# Designing a minibinder against a Bradyrhizobium gamma-glutamylcyclotransferase family protein

The site on this Bradyrhizobium protein poses a mixed chemical problem: nonpolar side chains, including a tryptophan, lie among lysines and arginines. A binder has to cover the greasy surface without stranding the charges around it. The candidate is an 80-residue minibinder that presents two helices to the site.

Target sequence: MPHVFVFGTLKRGRPLHKCGLDGALLLGEYRTVERFPLVIAGPWFAPMMFNEPSCGHWITGEVYRIDAYRLQKLDRLESLGKPGNFRVAIDVVPVSLGQTVRAFAYMKSRDLAEAAYHSDLLERYEDDRFVAPWRR

Starting binder sequence: SKEDKKQKKEFLEAFGEMLEAFVEKVKAYLTGAPGALPPAQFASYVEKSTLYMTMLLEPYLEFKARKKARKKASGDDDDD

Folding the sequences together gives this model.
Amino acid sequence: MPHVFVFGTLKRGRPLHKCGLDGALLLGEYRTVERFPLVIAGPWFAPMMFNEPSCGHWITGEVYRIDAYRLQKLDRLESLGKPGNFRVAIDVVPVSLGQTVRAFAYMKSRDLAEAAYHSDLLERYEDDRFVAPWRR
Amino acid sequence: SKEDKKQKKEFLEAFGEMLEAFVEKVKAYLTGAPGALPPAQFASYVEKSTLYMTMLLEPYLEFKARKKARKKASGDDDDD
Repeated sequence: MPHVFVFGTLKRGRPLHKCGLDGALLLGEYRTVERFPLVIAGPWFAPMMFNEPSCGHWITGEVYRIDAYRLQKLDRLESLGKPGNFRVAIDVVPVSLGQTVRAFAYMKSRDLAEAAYHSDLLERYEDDRFVAPWRR
Repeated sequence: SKEDKKQKKEFLEAFGEMLEAFVEKVKAYLTGAPGALPPAQFASYVEKSTLYMTMLLEPYLEFKARKKARKKASGDDDDD
């Protein structure tokens, strides 16, 4: 069964968590093995991680174990197949003691930031300005 | 139960918010109100909004189904 690492709006208490991951098995809080750039960007204040390993920080997030059906739904939610949206397999470790896990993460190209950056490089998503798609 | 009522309340609040926003956008589009989306953007909005509402609904229906199955297994006939 696939694992997904979520670092943004899919995290517990964040705007897309209920529709994306409600009822899914939470394994805990994890951190990326590689550094990645994470920023708040774009017209809707979205958390965006770019697939540029060795830049930025070790990113803190959450890992869920999901089935293939849920993964397919998450791909649609994250606009996989549209330009600039990617599902990338990365290594993550528990913030506690534990083994490295291979998990999917949803990353974006810098084009989607539209030159609208609203933060420095982040280690963790704590911003609250995200505009949900149904309110746009 | 308390947990059942909490789950129902949380679902209705979240689903209601999405539905209210959806109706507002549809009304704006159909009446040509200020802020109405162009046709292609409106079609995309409808597709994504219905996806979000469906993904919210499915876990809630699964929760209700599991609860009903558990009540039958235990012989408890209390329906919510």

Every structure and outcome here is computed, and none is measured. Each trial makes several replacements in the baseline, the best design so far.

## Trial 1: E10L/Y45F

Binder E10 forms a salt bridge with target K18, while Y45 lies against target W134 and hydrogen-bonds to its backbone. Carrying E10L/Y45F, the binder is predicted to bind less well than the baseline. No reliable pose emerges. Both replacements remove a polar group that had a partner, so either could be responsible.

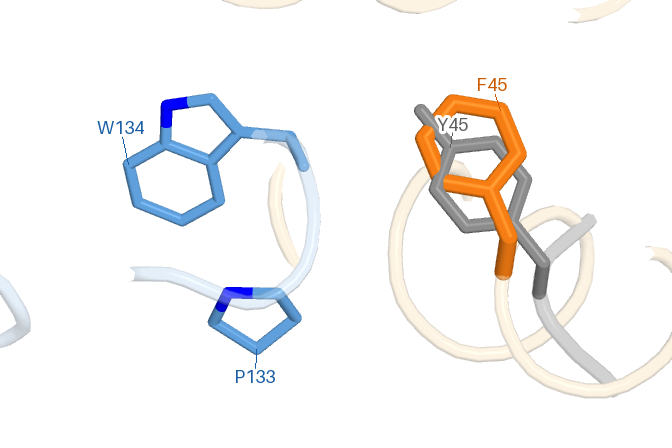
Y45F near target P133 and W134, with the old side chain gray, the new one orange and target residues blue. Only one of the repeated predictions is pictured each time, with dashes for its possible hydrogen bonds; some don't hold up in repeat predictions, and the text doesn't count them.

## Trial 2: E10W/Y52W

Binder E10 pairs with target K18, and Y52 nestles among target L16, C19, L77, P133 and W134. Computationally, E10W/Y52W weakens binding. W10 rests on target K18 and C19, and W52 keeps the tyrosine's neighbors, but the pose shifts. Despite new contacts elsewhere, binder A21 and Y45 lose target W134, perhaps displaced by the added bulk.

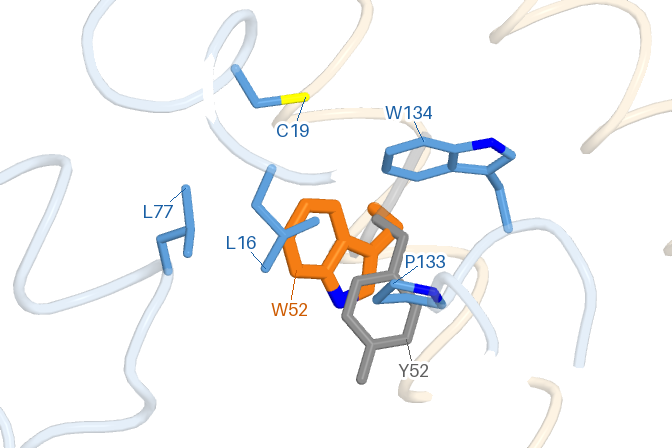
Y52W among target L16, C19, L77, P133 and W134, with the old binder laid onto the new pose.

## Trial 3: M18W/M55E/P59E

Binder M18 touches target W134, M55 lies against target C19, K73 and L77, and P59 has no steady partner. The model returns greatly impaired binding for M18W/M55E/P59E. There is no dependable pose to inspect, though placing a charge against nonpolar C19 and L77 is a plausible cost.

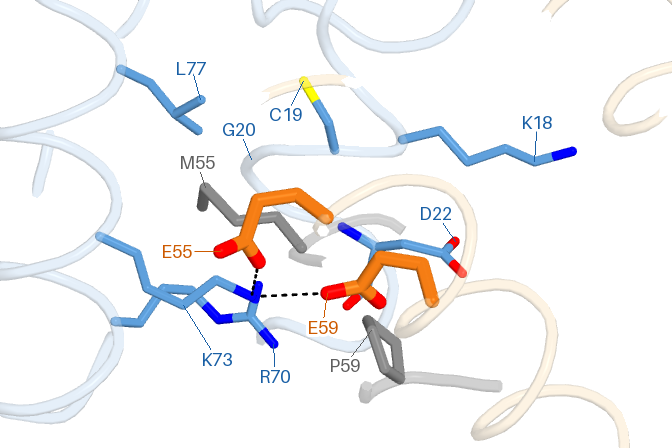
M55E and P59E near target C19, D22, R70, K73 and L77.

## Trial 4: M18Y/M55W

The same binder methionines, M18 on target W134 and M55 on target C19, K73 and L77, become aromatic. The predicted outcome is a steep decline in binding. The complex cannot be modelled with confidence; rigid rings may not fit where flexible chains did.

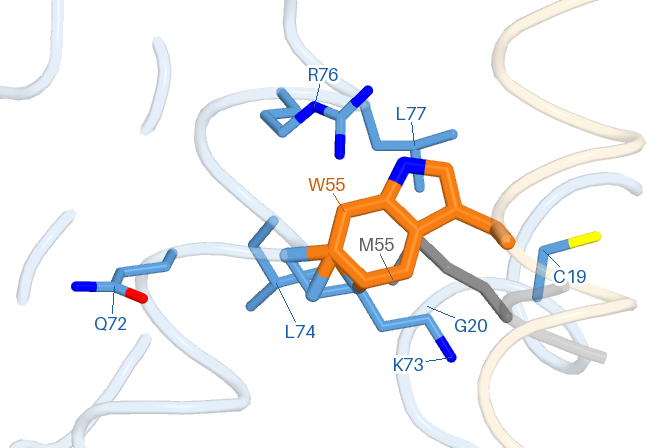
M55W near target C19, K73 and L77.

## Trial 5: K25W/K48E

Binder K25 hydrogen-bonds to the backbone of target R136, and K48 to target S79 and the backbones of R76 and L77. Compared with the baseline, K25W/K48E shows a large loss of predicted affinity. No trustworthy pose results. Glutamate cannot donate to backbone carbonyls as lysine does, and tryptophan may be a poor substitute at 25.

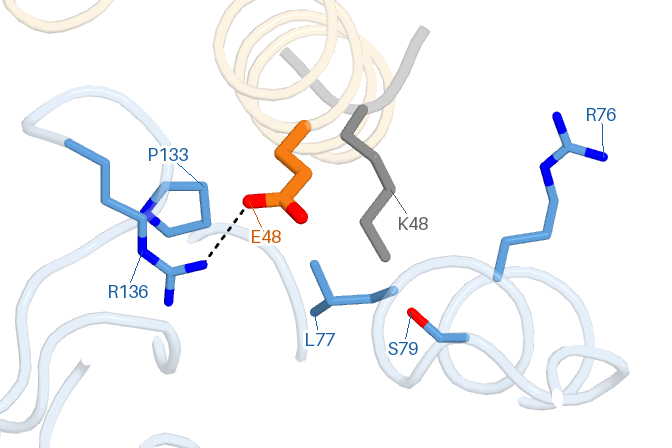
K48E near target R76, L77 and S79.

## Trial 6: E10N/L51E

Binder E10 bridges to target K18, and L51 leans on target R76. For E10N/L51E, predicted binding worsens. E51 gains a salt bridge with R76, but N10 only grazes K18, and binder K48 loses its bonds to target L77 and S79. The new charge pair apparently does not cover these losses.

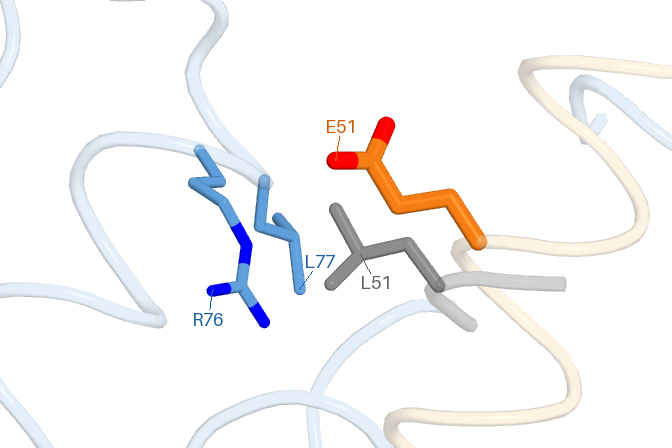
L51E beside target R76 and L77.

## Trial 7: E10A/K48R

Binder E10 pairs with target K18, while K48 bonds to target R76, L77 and S79. With E10A/K48R, modelled binding is about the same, and the baseline stays. A10 hardly reaches K18; R48 keeps only the S79 bond and approaches the like charge of target K82. The lost interactions therefore seem dispensable, unless opposing effects cancel.

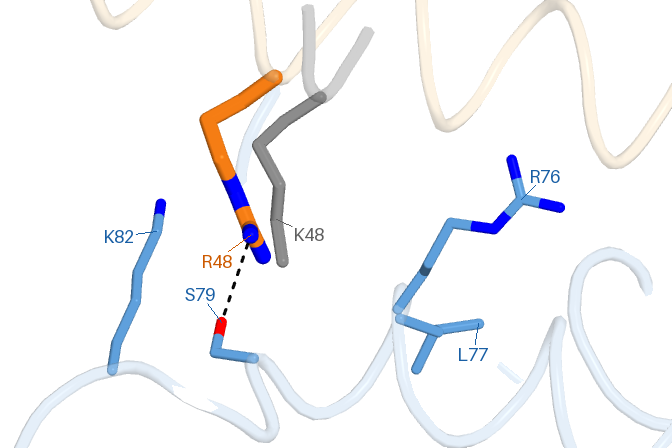
R48 in the K48R variant, near target R76, L77, S79 and K82.

## Trial 8: K25E/Y52I/E58V

Binder K25 holds target R136, Y52 fills the nonpolar patch, and E58 hydrogen-bonds to target Y69. The calculation predicts that K25E/Y52I/E58V weakens binding. E25 scarcely meets R136, I52 misses target L16, and V58 has no steady partner. Binder Y45 also loses its bond to target W134, so the cost may be spread over several positions.

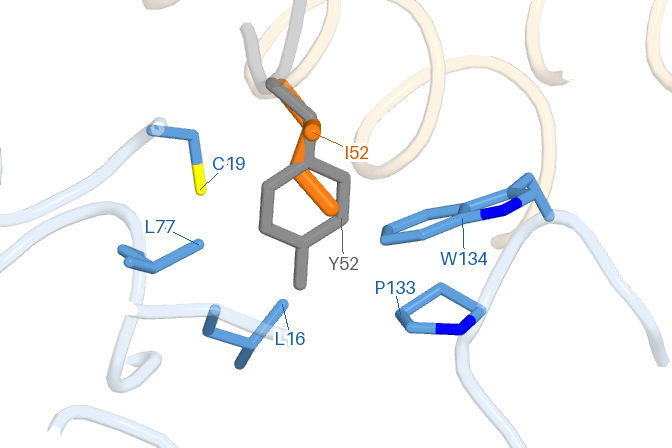
Y52I among target L16, C19, L77, P133 and W134.

## Trial 9: K25D/L51W

Binder K25 contacts target R136, and L51 contacts target R76. The prediction for K25D/L51W is severely impaired binding. Without a credible pose the replacements are hard to separate, although aspartate cannot reproduce lysine's reach or its backbone hydrogen bond.

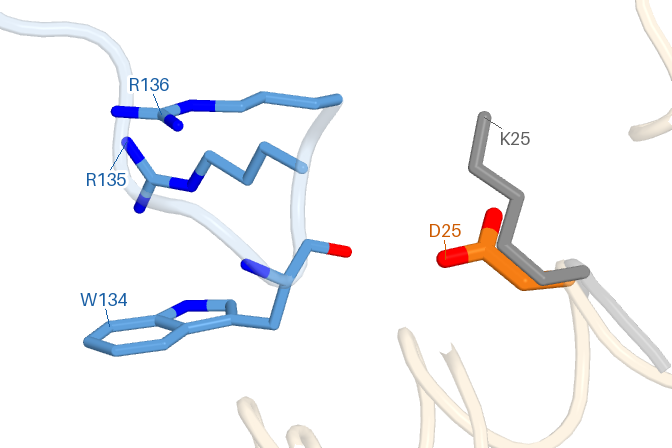
K25D near target W134, R135 and R136, with the variant laid onto the earlier design's pose.

## Trial 10: L51H/E58L

Binder L51 rests on target R76, and E58 bonds to target Y69. The computed outcome of L51H/E58L is a decline in binding. H51 touches and hydrogen-bonds to R76, L58 merely lies against Y69, and binder K48 loses its bond to target L77. Giving up those polar contacts may outweigh the gain.

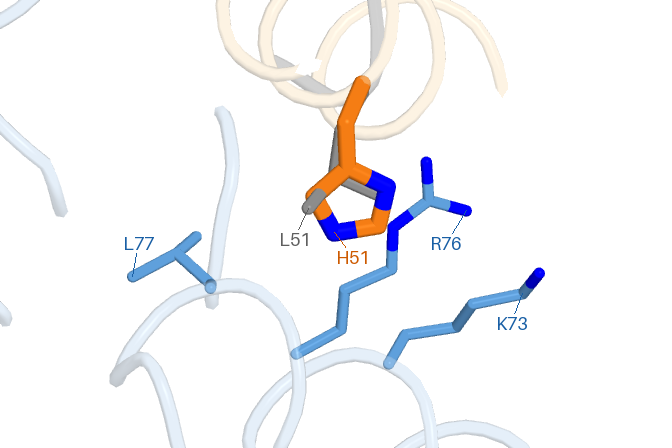
L51H beside target K73, R76 and L77.

## Trial 11: K25S/M55R

Binder K25 reaches the backbone of target R136, and M55 covers target C19, K73 and L77. Against the baseline, K25S/M55R shows a large drop in predicted affinity. The model finds no convincing pose. Serine is probably too short, and arginine would bring positive charge up to K73.

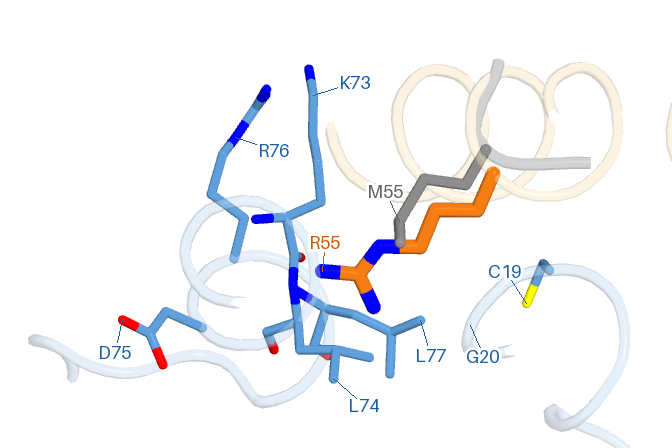
M55R near target C19, K73 and L77, with the variant laid onto the earlier design's pose.

## Trial 12: E10I/Y45F/K48E

Binder E10, Y45 and K48 make polar contacts with target K18, W134 and the R76 to S79 stretch, respectively. For E10I/Y45F/K48E, predicted binding worsens sharply. The pose is unresolved. Since trial 7 tolerates alanine at 10, suspicion falls more on the lost hydroxyl and the reversed charge.

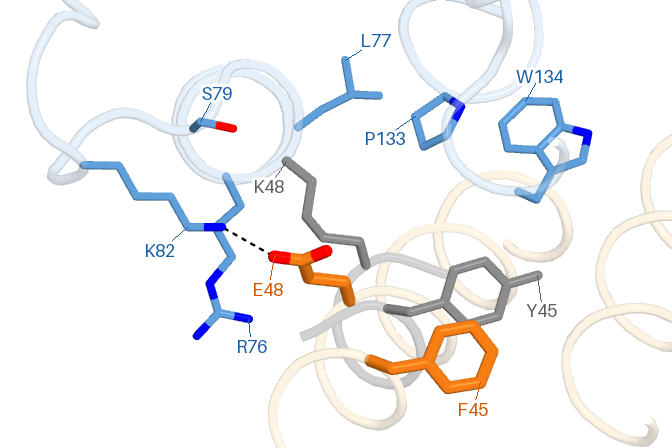
K48E and Y45F near target R76, L77, S79, P133 and W134.

## Trial 13: L51E/Y52M/M55V

Binder L51, Y52 and M55 together cover the surface from target R76 to C19 and W134. Carrying L51E/Y52M/M55V, the binder is predicted to bind far less well. No firm pose appears. Adding a charge, removing a ring and shortening a side chain probably erodes this continuous nonpolar face.

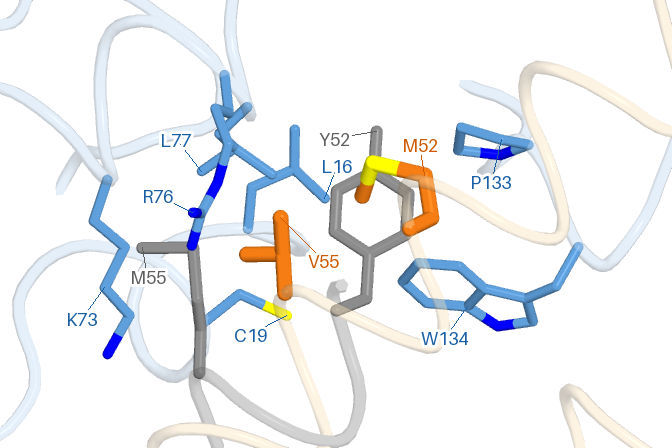
Y52M and M55V near target C19, K73, L77, P133 and W134.

## Trial 14: K25N/Y45L

Binder K25 and Y45 hydrogen-bond to the backbones of target R136 and W134, respectively. In the calculation, K25N/Y45L weakens binding. Both new side chains only brush the target, although binder L51 and M55 gain contacts. The shorter residues appear to release this end of the site.

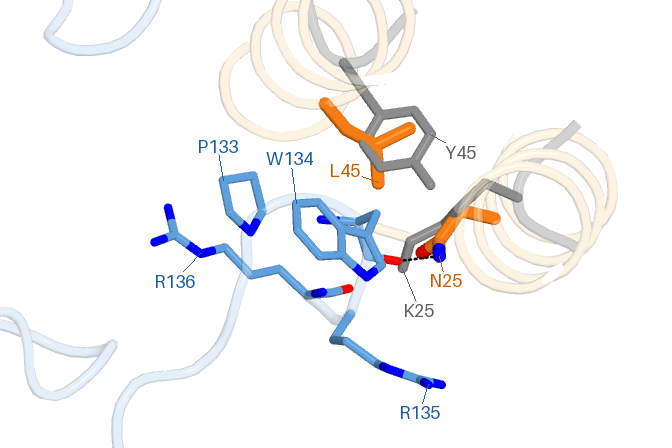
Y45L and K25N near target P133, W134, R135 and R136.

## Trial 15: Y52F/P59N

Binder Y52 sits among target L16, C19, L77, P133 and W134, while P59 makes no lasting contact. The model returns greatly improved binding for Y52F/P59N, which becomes the baseline.

F52 keeps all those neighbors. N59 hydrogen-bonds to target R70 and the backbones of K18 and C19, and touches D22. Phenylalanine may suit the greasy patch by shedding a hydroxyl, while asparagine adds polar contacts and removes a proline from helix 2. Neither is tested alone, so the credit cannot be divided.

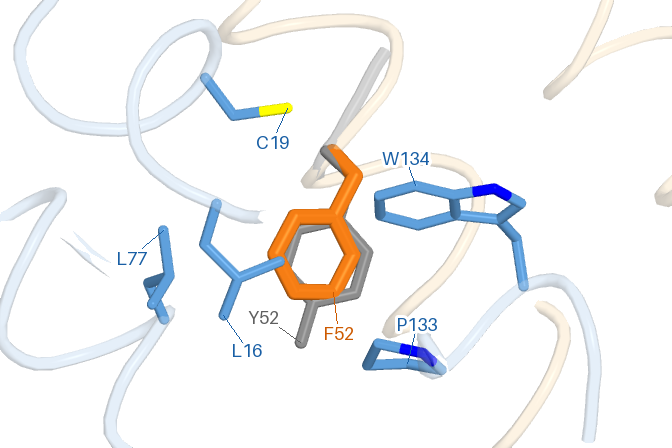
Y52F among target L16, C19, L77, P133 and W134.

## Trial 16: F11Y/S44E

Binder F11 has no steady target partner, and S44 only skims target K82. The predicted outcome of F11Y/S44E is improved binding, and both are carried forward.

Y11 lies against target K18 and D22 and hydrogen-bonds to D22, which binder N59 no longer packs against. E44 forms a salt bridge with K82. Each replacement seems to supply a partner for a charge at the rim.

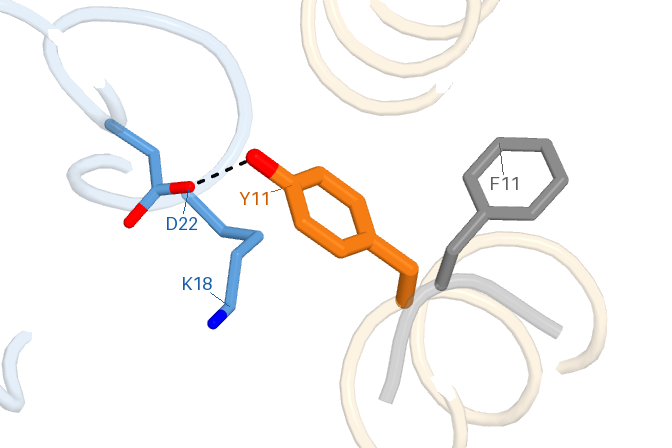
F11Y beside target K18 and D22.

## Trial 17: A14L/E17D/L51W

Binder A14 makes no steady contact, E17 pairs with target R135, and L51 rests on target R76. Relative to the baseline, A14L/E17D/L51W shows a gain in predicted affinity, and all three are kept.

L14 reaches target W134, and D17 hydrogen-bonds to it while retaining R135. W51 spreads across target K73, R76 and L77. Binder E20 and E24 also pair with R135, while K48 loses its bonds to target L77 and S79. Broader packing and added salt bridges probably outweigh that loss. L51W also appears in trial 9, which points toward K25D as the problem there, though the backgrounds differ.

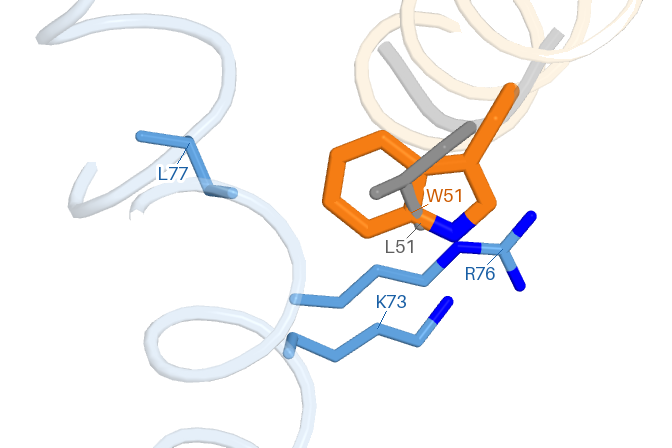
L51W beside target K73, R76 and L77.

## Trial 18: E47D/F52Q/R66I

Binder E47 pairs with target R76, F52 contacts target C19, L77, P133 and W134, and R66 pairs with target D22. For E47D/F52Q/R66I, predicted binding worsens greatly. D47 keeps its salt bridge, but Q52 makes only glancing contact and I66 has no steady partner. Binder E20 and E24 also lose target R135. A polar amide in the nonpolar center is a likely contributor.

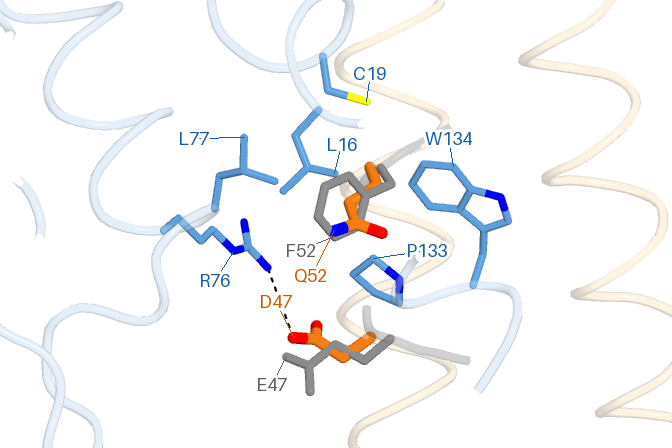
F52Q and E47D near target C19, R76, L77, P133 and W134.

## What this target wants from a binder

The best design is that of trial 17, carrying F11Y/A14L/E17D/S44E/L51W/Y52F/P59N. It is predicted to bind far better than the start, with a confidently modelled interface.

Final binder sequence: SKEDKKQKKEYLELFGDMLEAFVEKVKAYLTGAPGALPPAQFAEYVEKSTWFMTMLLENYLEFKARKKARKKASGDDDDD

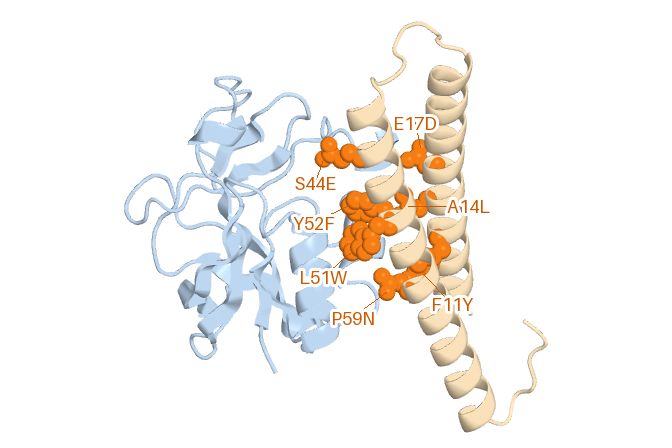
The final complex, with the target pale blue, the binder pale orange and side chains that differ from the start as orange spheres.

The predictions favor a nonpolar center: phenylalanine at binder position 52 against target C19, L77, P133 and W134, flanked by W51 and a flexible M55. Binder L14, M18, A21 and Y45 surround target W134, while Y45, K25 and N59 hydrogen-bond to the target's backbone.

At the rim, they favor acidic binder residues: 17, 20 and 24 for target R135, 44 for K82, 47 for R76 and 58 for K73. Binder Y11 and R66 meet target D22. The salt bridge from binder E10 and the original hydrogen bonds of K48 look less essential.

The predictions argue against charge or a large ring at binder position 55, a polar amide or tryptophan at 52, glutamate at 48, and replacing K25 or Y45. Because replacements always come in groups, each of these preferences is an inference.